# Nanobody variants against a bacterial plasmid stabilization protein

The target is a bacterial plasmid stabilization protein.

Target sequence: MTYRVQITRAAAKTIQALDKPIRRRVLTAIEGLATNPRPHGCVKLTGHDAWRIRVGDYRIVYEIHDAVLLIIVIDAGHRREIYRD

Starting nanobody: QVQLQESGGGLVQAGGSLRLSCAASGRDANIVQTGWYRQAPGKEREFVATINILGGTLYADSVKGRFTISRDNAKNTVYLQMNSLKPEDTAVYYCAADRYVPLTYPDDEEYYAYWGQGTQVTVSS

In silico complex, binder last:
């Protein structure tokens, strides 16, 4: 079962700004969600219908829409900075 | 609110080259995915190539090695360089764009919210 994966403009702009090595790792992890939407180490975020995975020092926040097999990456950010805004 | 304008189409001999341009304008012209589709008379519209702001590209097998899609972020413009053109490339070429990056299946036209009017490319033998 393979999910379609989309990235919001806001998340895409953040990922675009990453240095190439970490950007590659982030995109690889996001791509892996297509076949494994709840990988080892994922966390469901309390009070939101969203999930989080970690890639190095970065958090990737995404929604899982099981009924339509869709994943939307809605946020990306440095783990220490995601709580500021 | 987003408007796409294609340009650069025309008539060219087989083996020749053309460069198509797709310029995005409008107040919310924050496009992150841009692709090209083409439609010949009596045929279904088909995918040609697509590019996103993350550096990802995809090409239809029929154009790989001959066409190159590229992006000029400063001008908010995407180009399709078409080399070694064949009569089979004759079609109306449409620019398509979206505010989401479809990381999987970026050739699915249903991902694209905005479409241009099209530009004719005719390749004579």
């Amino acid at each position: 079962m393979t999910y379609r994966v989309q990235i919001t403009r806001a998340a895409a702009k953040t990922i675009q700004a990453l240095d190439k090595p970490i950007r590659r790792r982030v995109l690889t992890a996001i791509e892996g969600l297509a076949t494994n939407p709840r990988p080892h180490g994922c966390v469901k975020l309390t009070g939101h219908d969203a999930w989080r995975i970690r890639v190095g020092d970065y958090r990737i926040v995404y929604e899982i829409h099981d009924a339509v097999l869709l994943i939307i990456v809605i946020d990306a950010g440095h783990r220490r900075e995601i709580y500021r805004d | 609110q987003v408007q796409l304008q294609e340009s650069g189409g025309g008539l060219v001999q087989a083996g020749g080259s053309l460069r198509l341009s797709c310029a995005a304008s409008g107040r919310d012209a924050n496009i992150v995915q841009t692709g090209w589709y083409r439609q010949a008379p009596g045929k279904e519209r088909e995918f040609v190539a697509t590019i996103n702001i993350l550096g990802g590209t995809l090409y239809a097998d029929s154009v790989k090695g001959r066409f190159t899609i590229s992006r000029d972020n400063a001008k908010n413009t995407v180009y399709l360089q078409m080399n070694s053109l064949k009569p089979e490339d004759t079609a109306v070429y449409y620019c398509a764009a979206d505010r989401y990056v479809p990381l999987t299946y970026p050739d699915d036209e249903e991902y694209y919210a905005y479409w241009g009017q099209g530009t004719q490319v005719t390749v004579s033998s």

Every structure and binding outcome described here is a computational prediction, not a measurement.

## CDR1 and CDR3 at target R9 and V5

The first mutant changes V to L at position 32 of the binder, in CDR1 (numbering is sequential along each chain). V32 rests against R9, on a target helix. The mutant is predicted to bind more weakly than the starting design, and its pose is too uncertain to read contacts from. Leucine reaches farther than valine, so crowding is one possibility. The starting design remains the parent, meaning the best design so far and the basis for the next mutant.

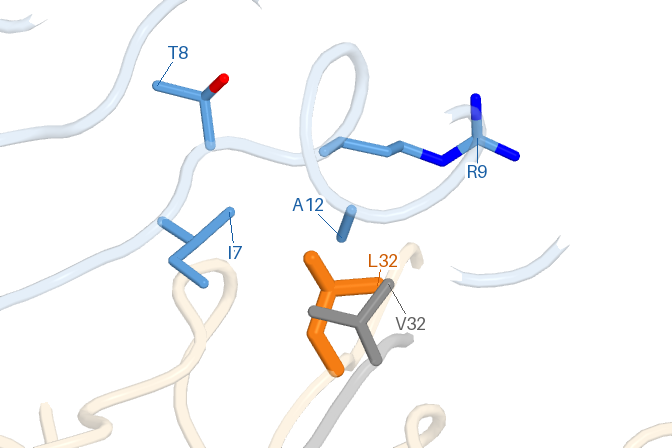
V to L at position 32, with the old side chain in gray, the new one in orange, and target I7, T8, R9 and A12 in blue. Only one of the repeated predictions is pictured each time, with dashes for its possible hydrogen bonds; a bond that most other predictions lack is treated as absent in the text.

Next is T to Q at position 104, in CDR3. T104 lies against target V5, pairs with it backbone to backbone, and also hydrogen-bonds to its backbone through the side chain. The replacement is predicted to impair binding. No reliable pose emerges, but glutamine plausibly holds its polar group too far out to stand in for the threonine hydroxyl.

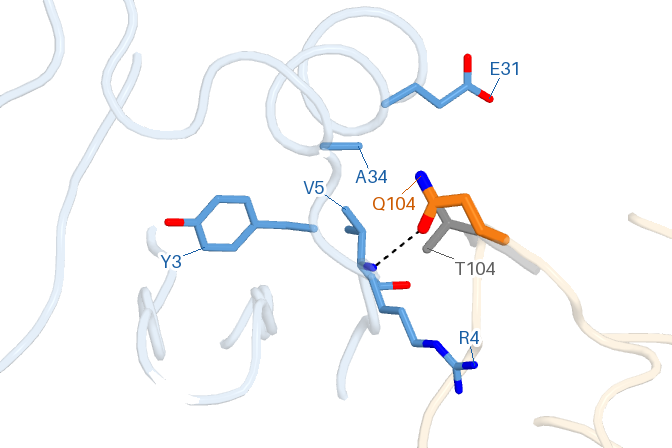
T to Q at position 104, near target R4, V5, E31 and A34.

A double mutant combines Y to M at position 100 with T to Y at position 104. In the parent, Y100 lies against target Q6 and T8, while T104 bonds to target V5. Binding is predicted to be much weaker. The complex cannot be modelled with confidence, and neither replacement is tested alone. Losing the ring at 100, losing the small hydroxyl side chain at 104, or both could be responsible.

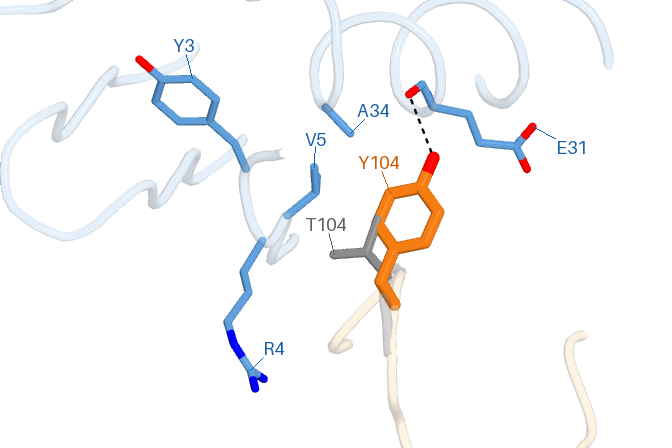
T to Y at position 104, near target R4, V5, E31 and A34.

Also in CDR3 is R to E at position 99, where the binder's arginine only grazes target T8 and R9. Predicted binding is about the same, so the parent stays. E99 does form a salt bridge with target R9. Reversing the charge next to an arginine looks attractive, but the cost of desolvating and ordering a flexible glutamate may cancel the gain.

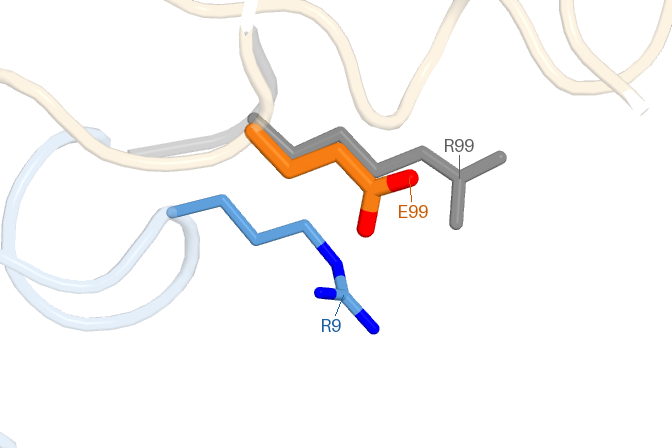
R to E at position 99, with target R9.

Back in CDR1, V to Q at position 32 replaces the valine that leans on target R9. This mutant is predicted to bind far more weakly. There is no dependable pose to inspect, but leucine and glutamine are both longer than valine and lack its beta branch, which suggests that the site prefers a compact residue. Glutamine's polarity may add to the penalty.

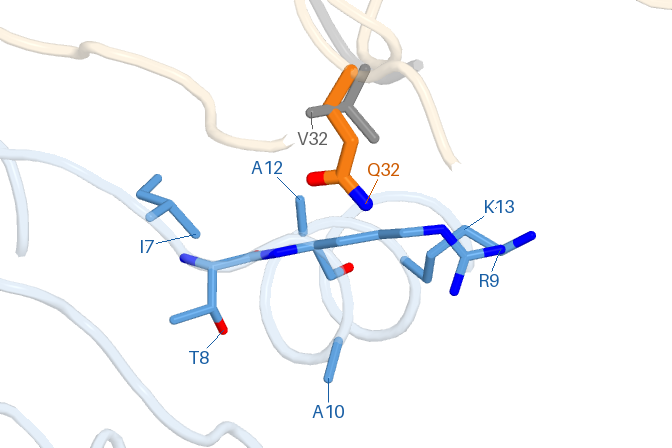
V to Q at position 32, with the mutant laid onto the parent's pose near target T8, R9, A12 and K13.

The next replacement is R to D at position 99, again removing the arginine that brushes target T8 and R9. It is predicted to improve binding, and this mutant becomes the parent. D99 forms a salt bridge and a backbone-to-backbone hydrogen bond with target R9. Binder N30 also gains a backbone hydrogen bond to R9 and a contact with target K13. Since glutamate makes the salt bridge without benefit, charge alone is an unlikely explanation. The shorter aspartate may let the loops settle better against the helix.

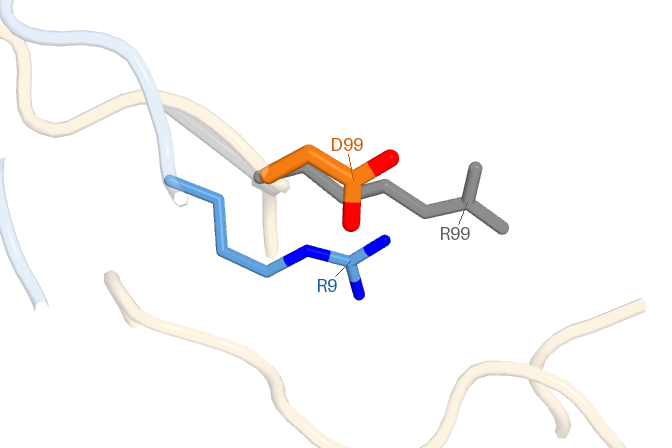
R to D at position 99, with target R9.

On this parent, D to Y at position 99 is paired with T to F at position 104. D99 bonds to target R9 through both charge and backbone, and T104 hydrogen-bonds to target V5. The pair is predicted to impair binding. Y99 keeps the backbone bond and lies against R9 without a salt bridge. F104 touches target V5, E31 and A34 but loses threonine's hydrogen bonds. Binder L54 and Y105 also lose contact with target L27 and R4, respectively. The added aromatic surface seems not to repay these losses, though the two replacements cannot be separated.

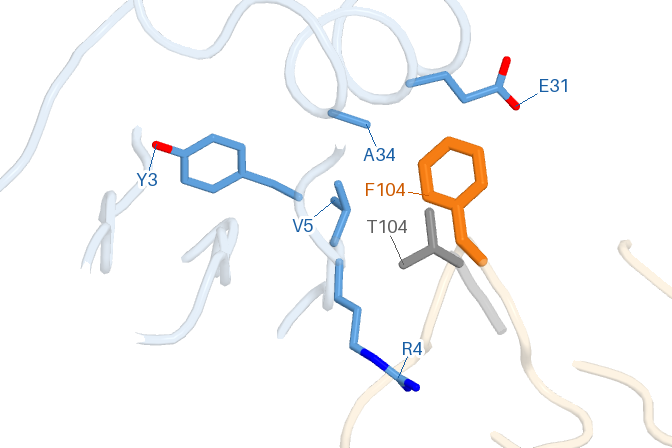
T to F at position 104, among target R4, V5, E31 and A34.

In CDR1, D to Y at position 28 replaces another aspartate that forms a salt bridge with target R9. Predicted binding is essentially unchanged, and the parent keeps D28. Y28 makes only glancing contact with R9, which suggests that this salt bridge contributes little.

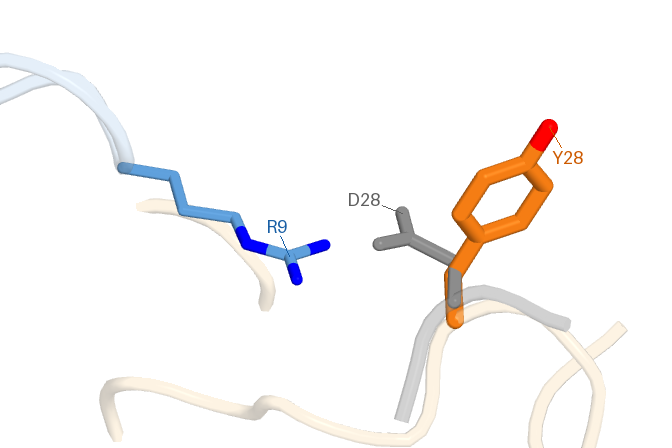
D to Y at position 28, with target R9.

Another double mutant has D to E at position 99 and T to E at position 104, the residues bonded to target R9 and V5, respectively. It is predicted to bind much more weakly, and its placement on the target is uncertain. Glutamate at 99 has already fared less well than aspartate. At 104 it removes the hydroxyl and may bring a negative charge near target E31, so both replacements could contribute.

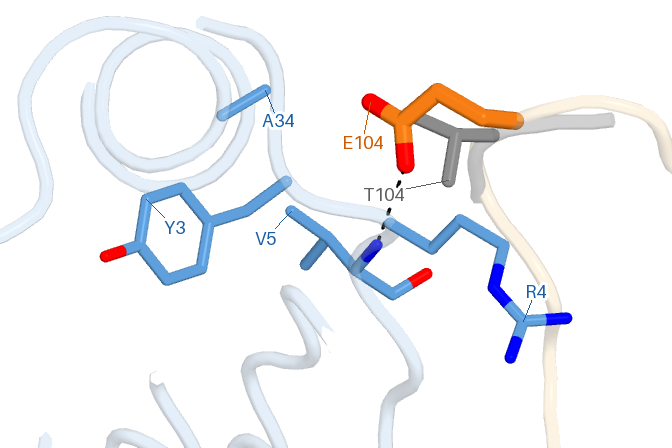
T to E at position 104, near target Y3, R4, V5 and A34.

## CDR3 along the target strand

Here V to I at position 101 comes with P to M at position 102. V101 pairs its backbone with target I7, while P102 only skims target V5 and Q6. The mutant is predicted to bind more weakly. I101 keeps the backbone bond and adds contacts with target I7 and A12, while M102 scarcely reaches V5. Elsewhere, binder N30 loses target K13 and binder Y111 loses target Q6. The larger side chains may shift the binder's seating, but either replacement could be the cause.

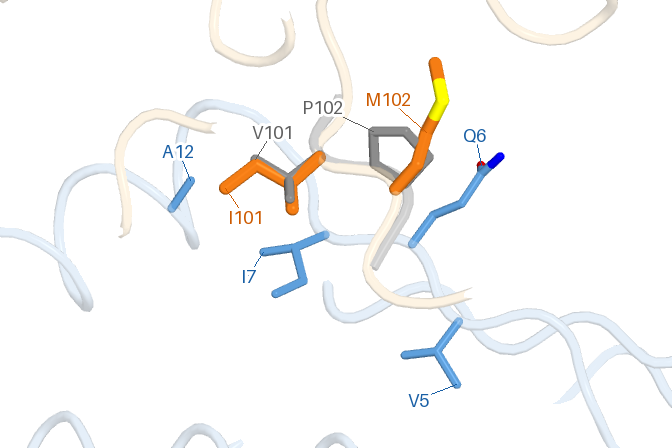
V to I at position 101 and P to M at position 102, with target V5, Q6, I7 and A12.

## CDR1 and CDR2 on the target helix

The next mutant carries N to Y at position 30. In the parent, N30 has a backbone hydrogen bond with target R9 and touches target K13. It is predicted to bind about as well as the parent and is not carried forward. Y30 retains the K13 contact without the hydrogen bond, so either that bond matters little or the ring compensates for it.

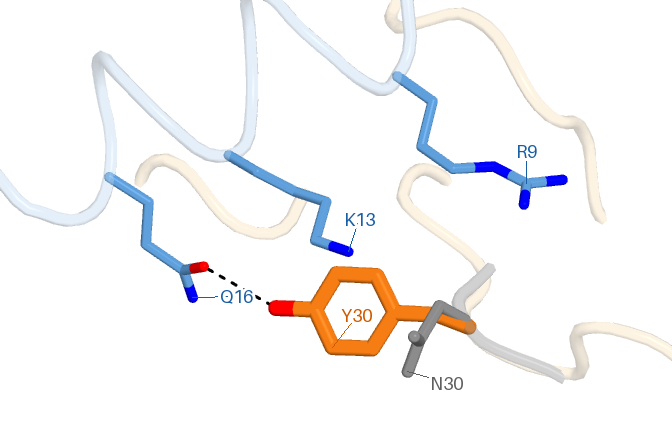
N to Y at position 30, with target R9, K13 and Q16.

D to E at position 28 lengthens the acidic side chain paired with target R9. Predicted binding stays level, and the parent is retained. E28 has no persistent target contact, binder N30 loses its backbone bond to R9 and its contact with target K13, and even the salt bridge from binder D99 disappears. This tolerance suggests that no single charge pair around R9 is decisive.

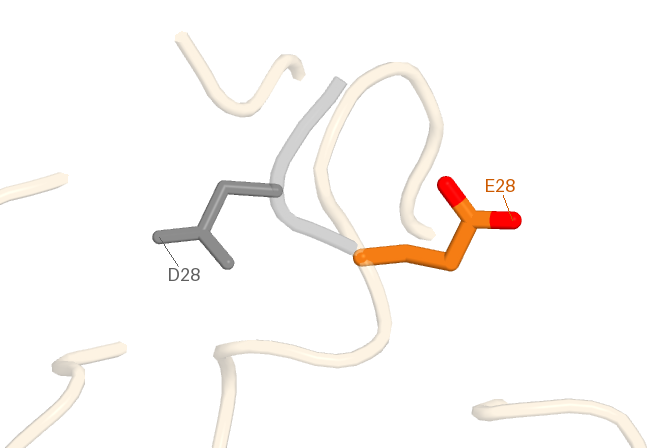
D to E at position 28, with the parent laid onto the mutant's pose and no target residue near enough to draw.

In CDR2, the replacement is I to M at position 53. I53 sits against target A12, K13 and Q16 and has a backbone hydrogen bond with Q16. The replacement is predicted to impair binding. M53 keeps all of those contacts, so they do not explain the result. However, binder N30 loses target K13 and binder L54 loses target L27, hinting that the branched isoleucine seats the surrounding loops better than flexible methionine does.

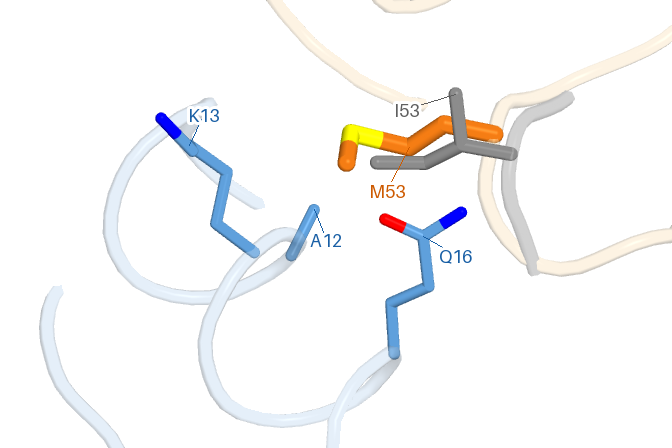
I to M at position 53, against target A12, K13 and Q16.

## CDR3 around target R4 and Q6

Y to Q at position 105 replaces an aromatic ring that rests against target R4. The mutant is predicted to bind more tightly and becomes the parent, now carrying D99 and Q105. Q105 hydrogen-bonds to R4. An amide is a reasonable partner for arginine, but the gain could equally come from removing a bulky ring beside the target strand.

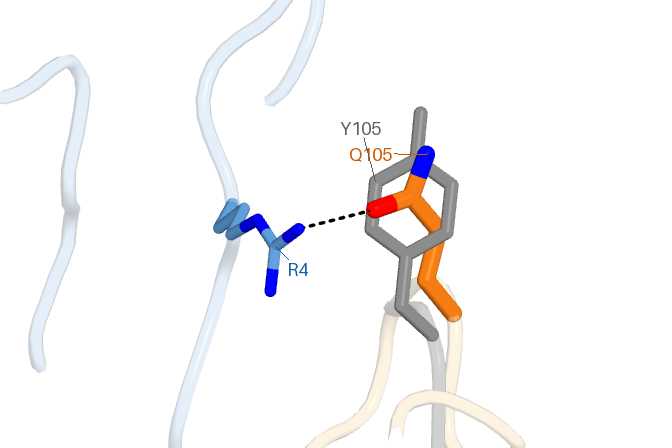
Y to Q at position 105, with target R4.

Next, P to Q at position 102 is combined with L to I at position 103. P102 makes only marginal contact with target V5 and Q6. L103 pairs its backbone with V5 and nestles against target V5, I7, I30 and E31. This mutant is predicted to bind far more tightly and takes over as the parent.

Q102 hydrogen-bonds to target R4 and Q6 and lies against Q6, which binder Y111 no longer touches. I103 keeps the backbone pairing and the contacts with V5, I7 and E31, though not I30. The new polar bonds are an appealing explanation. Removing proline and adding a beta-branched residue could also favor the extended backbone needed for strand pairing. Neither replacement is tested alone, so the credit belongs to the pair.

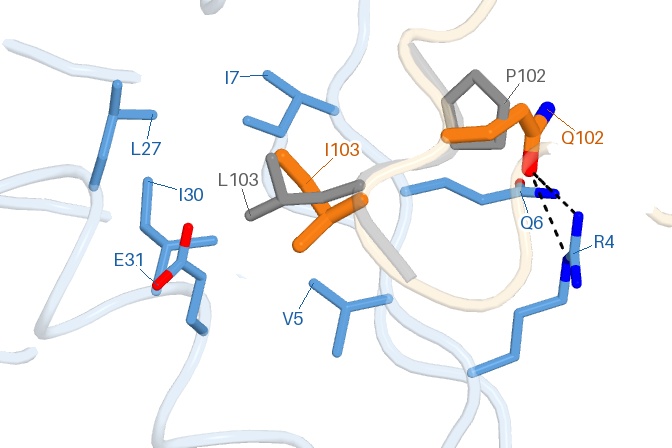
P to Q at position 102 and L to I at position 103, with target R4, V5, Q6, I7, I30 and E31.

Q to G at position 105 removes the side chain of a residue that, in the current parent, has a backbone hydrogen bond with target R4. Predicted binding hardly changes, and Q105 stays. G105 only brushes R4, so the glutamine side chain appears dispensable, at least once binder Q102 also engages that arginine.

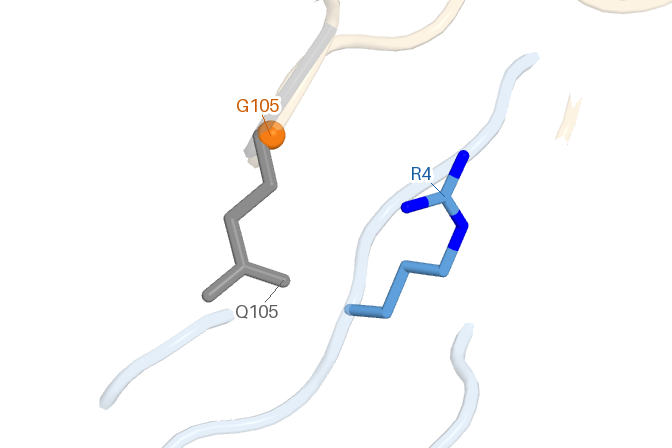
Q to G at position 105, with target R4.

Q to N at position 105 keeps the amide but shortens the residue bonded to target R4. This mutant is predicted to bind about as tightly as the parent, which is retained. N105 makes no lasting target contact, and binder Q102 no longer lies closely against target Q6. With glutamine, glycine and asparagine all comparable, the earlier gain at 105 may owe more to losing tyrosine than to any particular hydrogen bond.

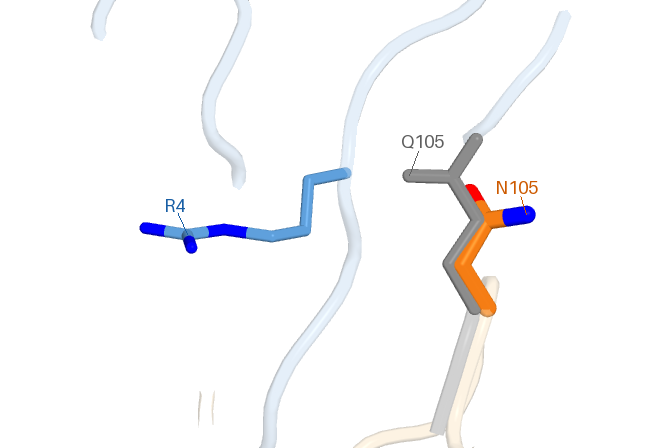
Q to N at position 105, with target R4.

## The whole interface

The best design of the series carries R to D at position 99, P to Q at position 102, L to I at position 103 and Y to Q at position 105. It is predicted to bind far more tightly than the starting nanobody, and its interface is modelled with confidence.

Its sequence: QVQLQESGGGLVQAGGSLRLSCAASGRDANIVQTGWYRQAPGKEREFVATINILGGTLYADSVKGRFTISRDNAKNTVYLQMNSLKPEDTAVYYCAADDYVQITQPDDEEYYAYWGQGTQVTVSS

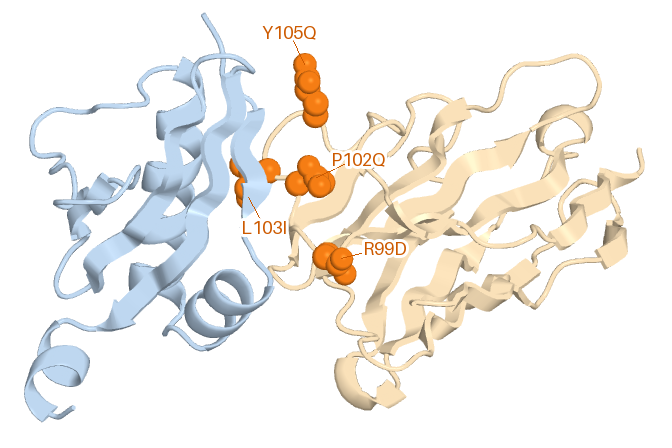
The whole final complex, with the target in pale blue, the binder in pale orange, and side chains that differ from the start as orange spheres.

The predictions favor a CDR3 that runs along the target strand from R4 to I7, with binder V101, I103 and T104 providing backbone pairing. Glutamine at 102 together with isoleucine at 103 suits this stretch: the amide meets target R4 and Q6, while the branched hydrophobe meets V5 and I7. Threonine is preferred at 104, where every mutant with a larger residue is predicted to bind more weakly, although only glutamine is tested alone. Binder Y100 covers target Q6, I7, T8 and I72, and binder Y111 rests on target R4, but neither has its contribution isolated.

On the helical side, the predictions favor compact valine at 32 and short aspartate at 99 near target R9, and isoleucine over methionine at 53. Binder L54, which is never varied, adds contacts with target I15, Q16 and L27. Positions 28 and 30 tolerate the replacements tried, and 105 accepts glutamine, asparagine or glycine. The models argue against longer side chains at 32, 53 and 104, against tyrosine at 105, and against counting on a salt bridge to target R9 alone to tighten binding.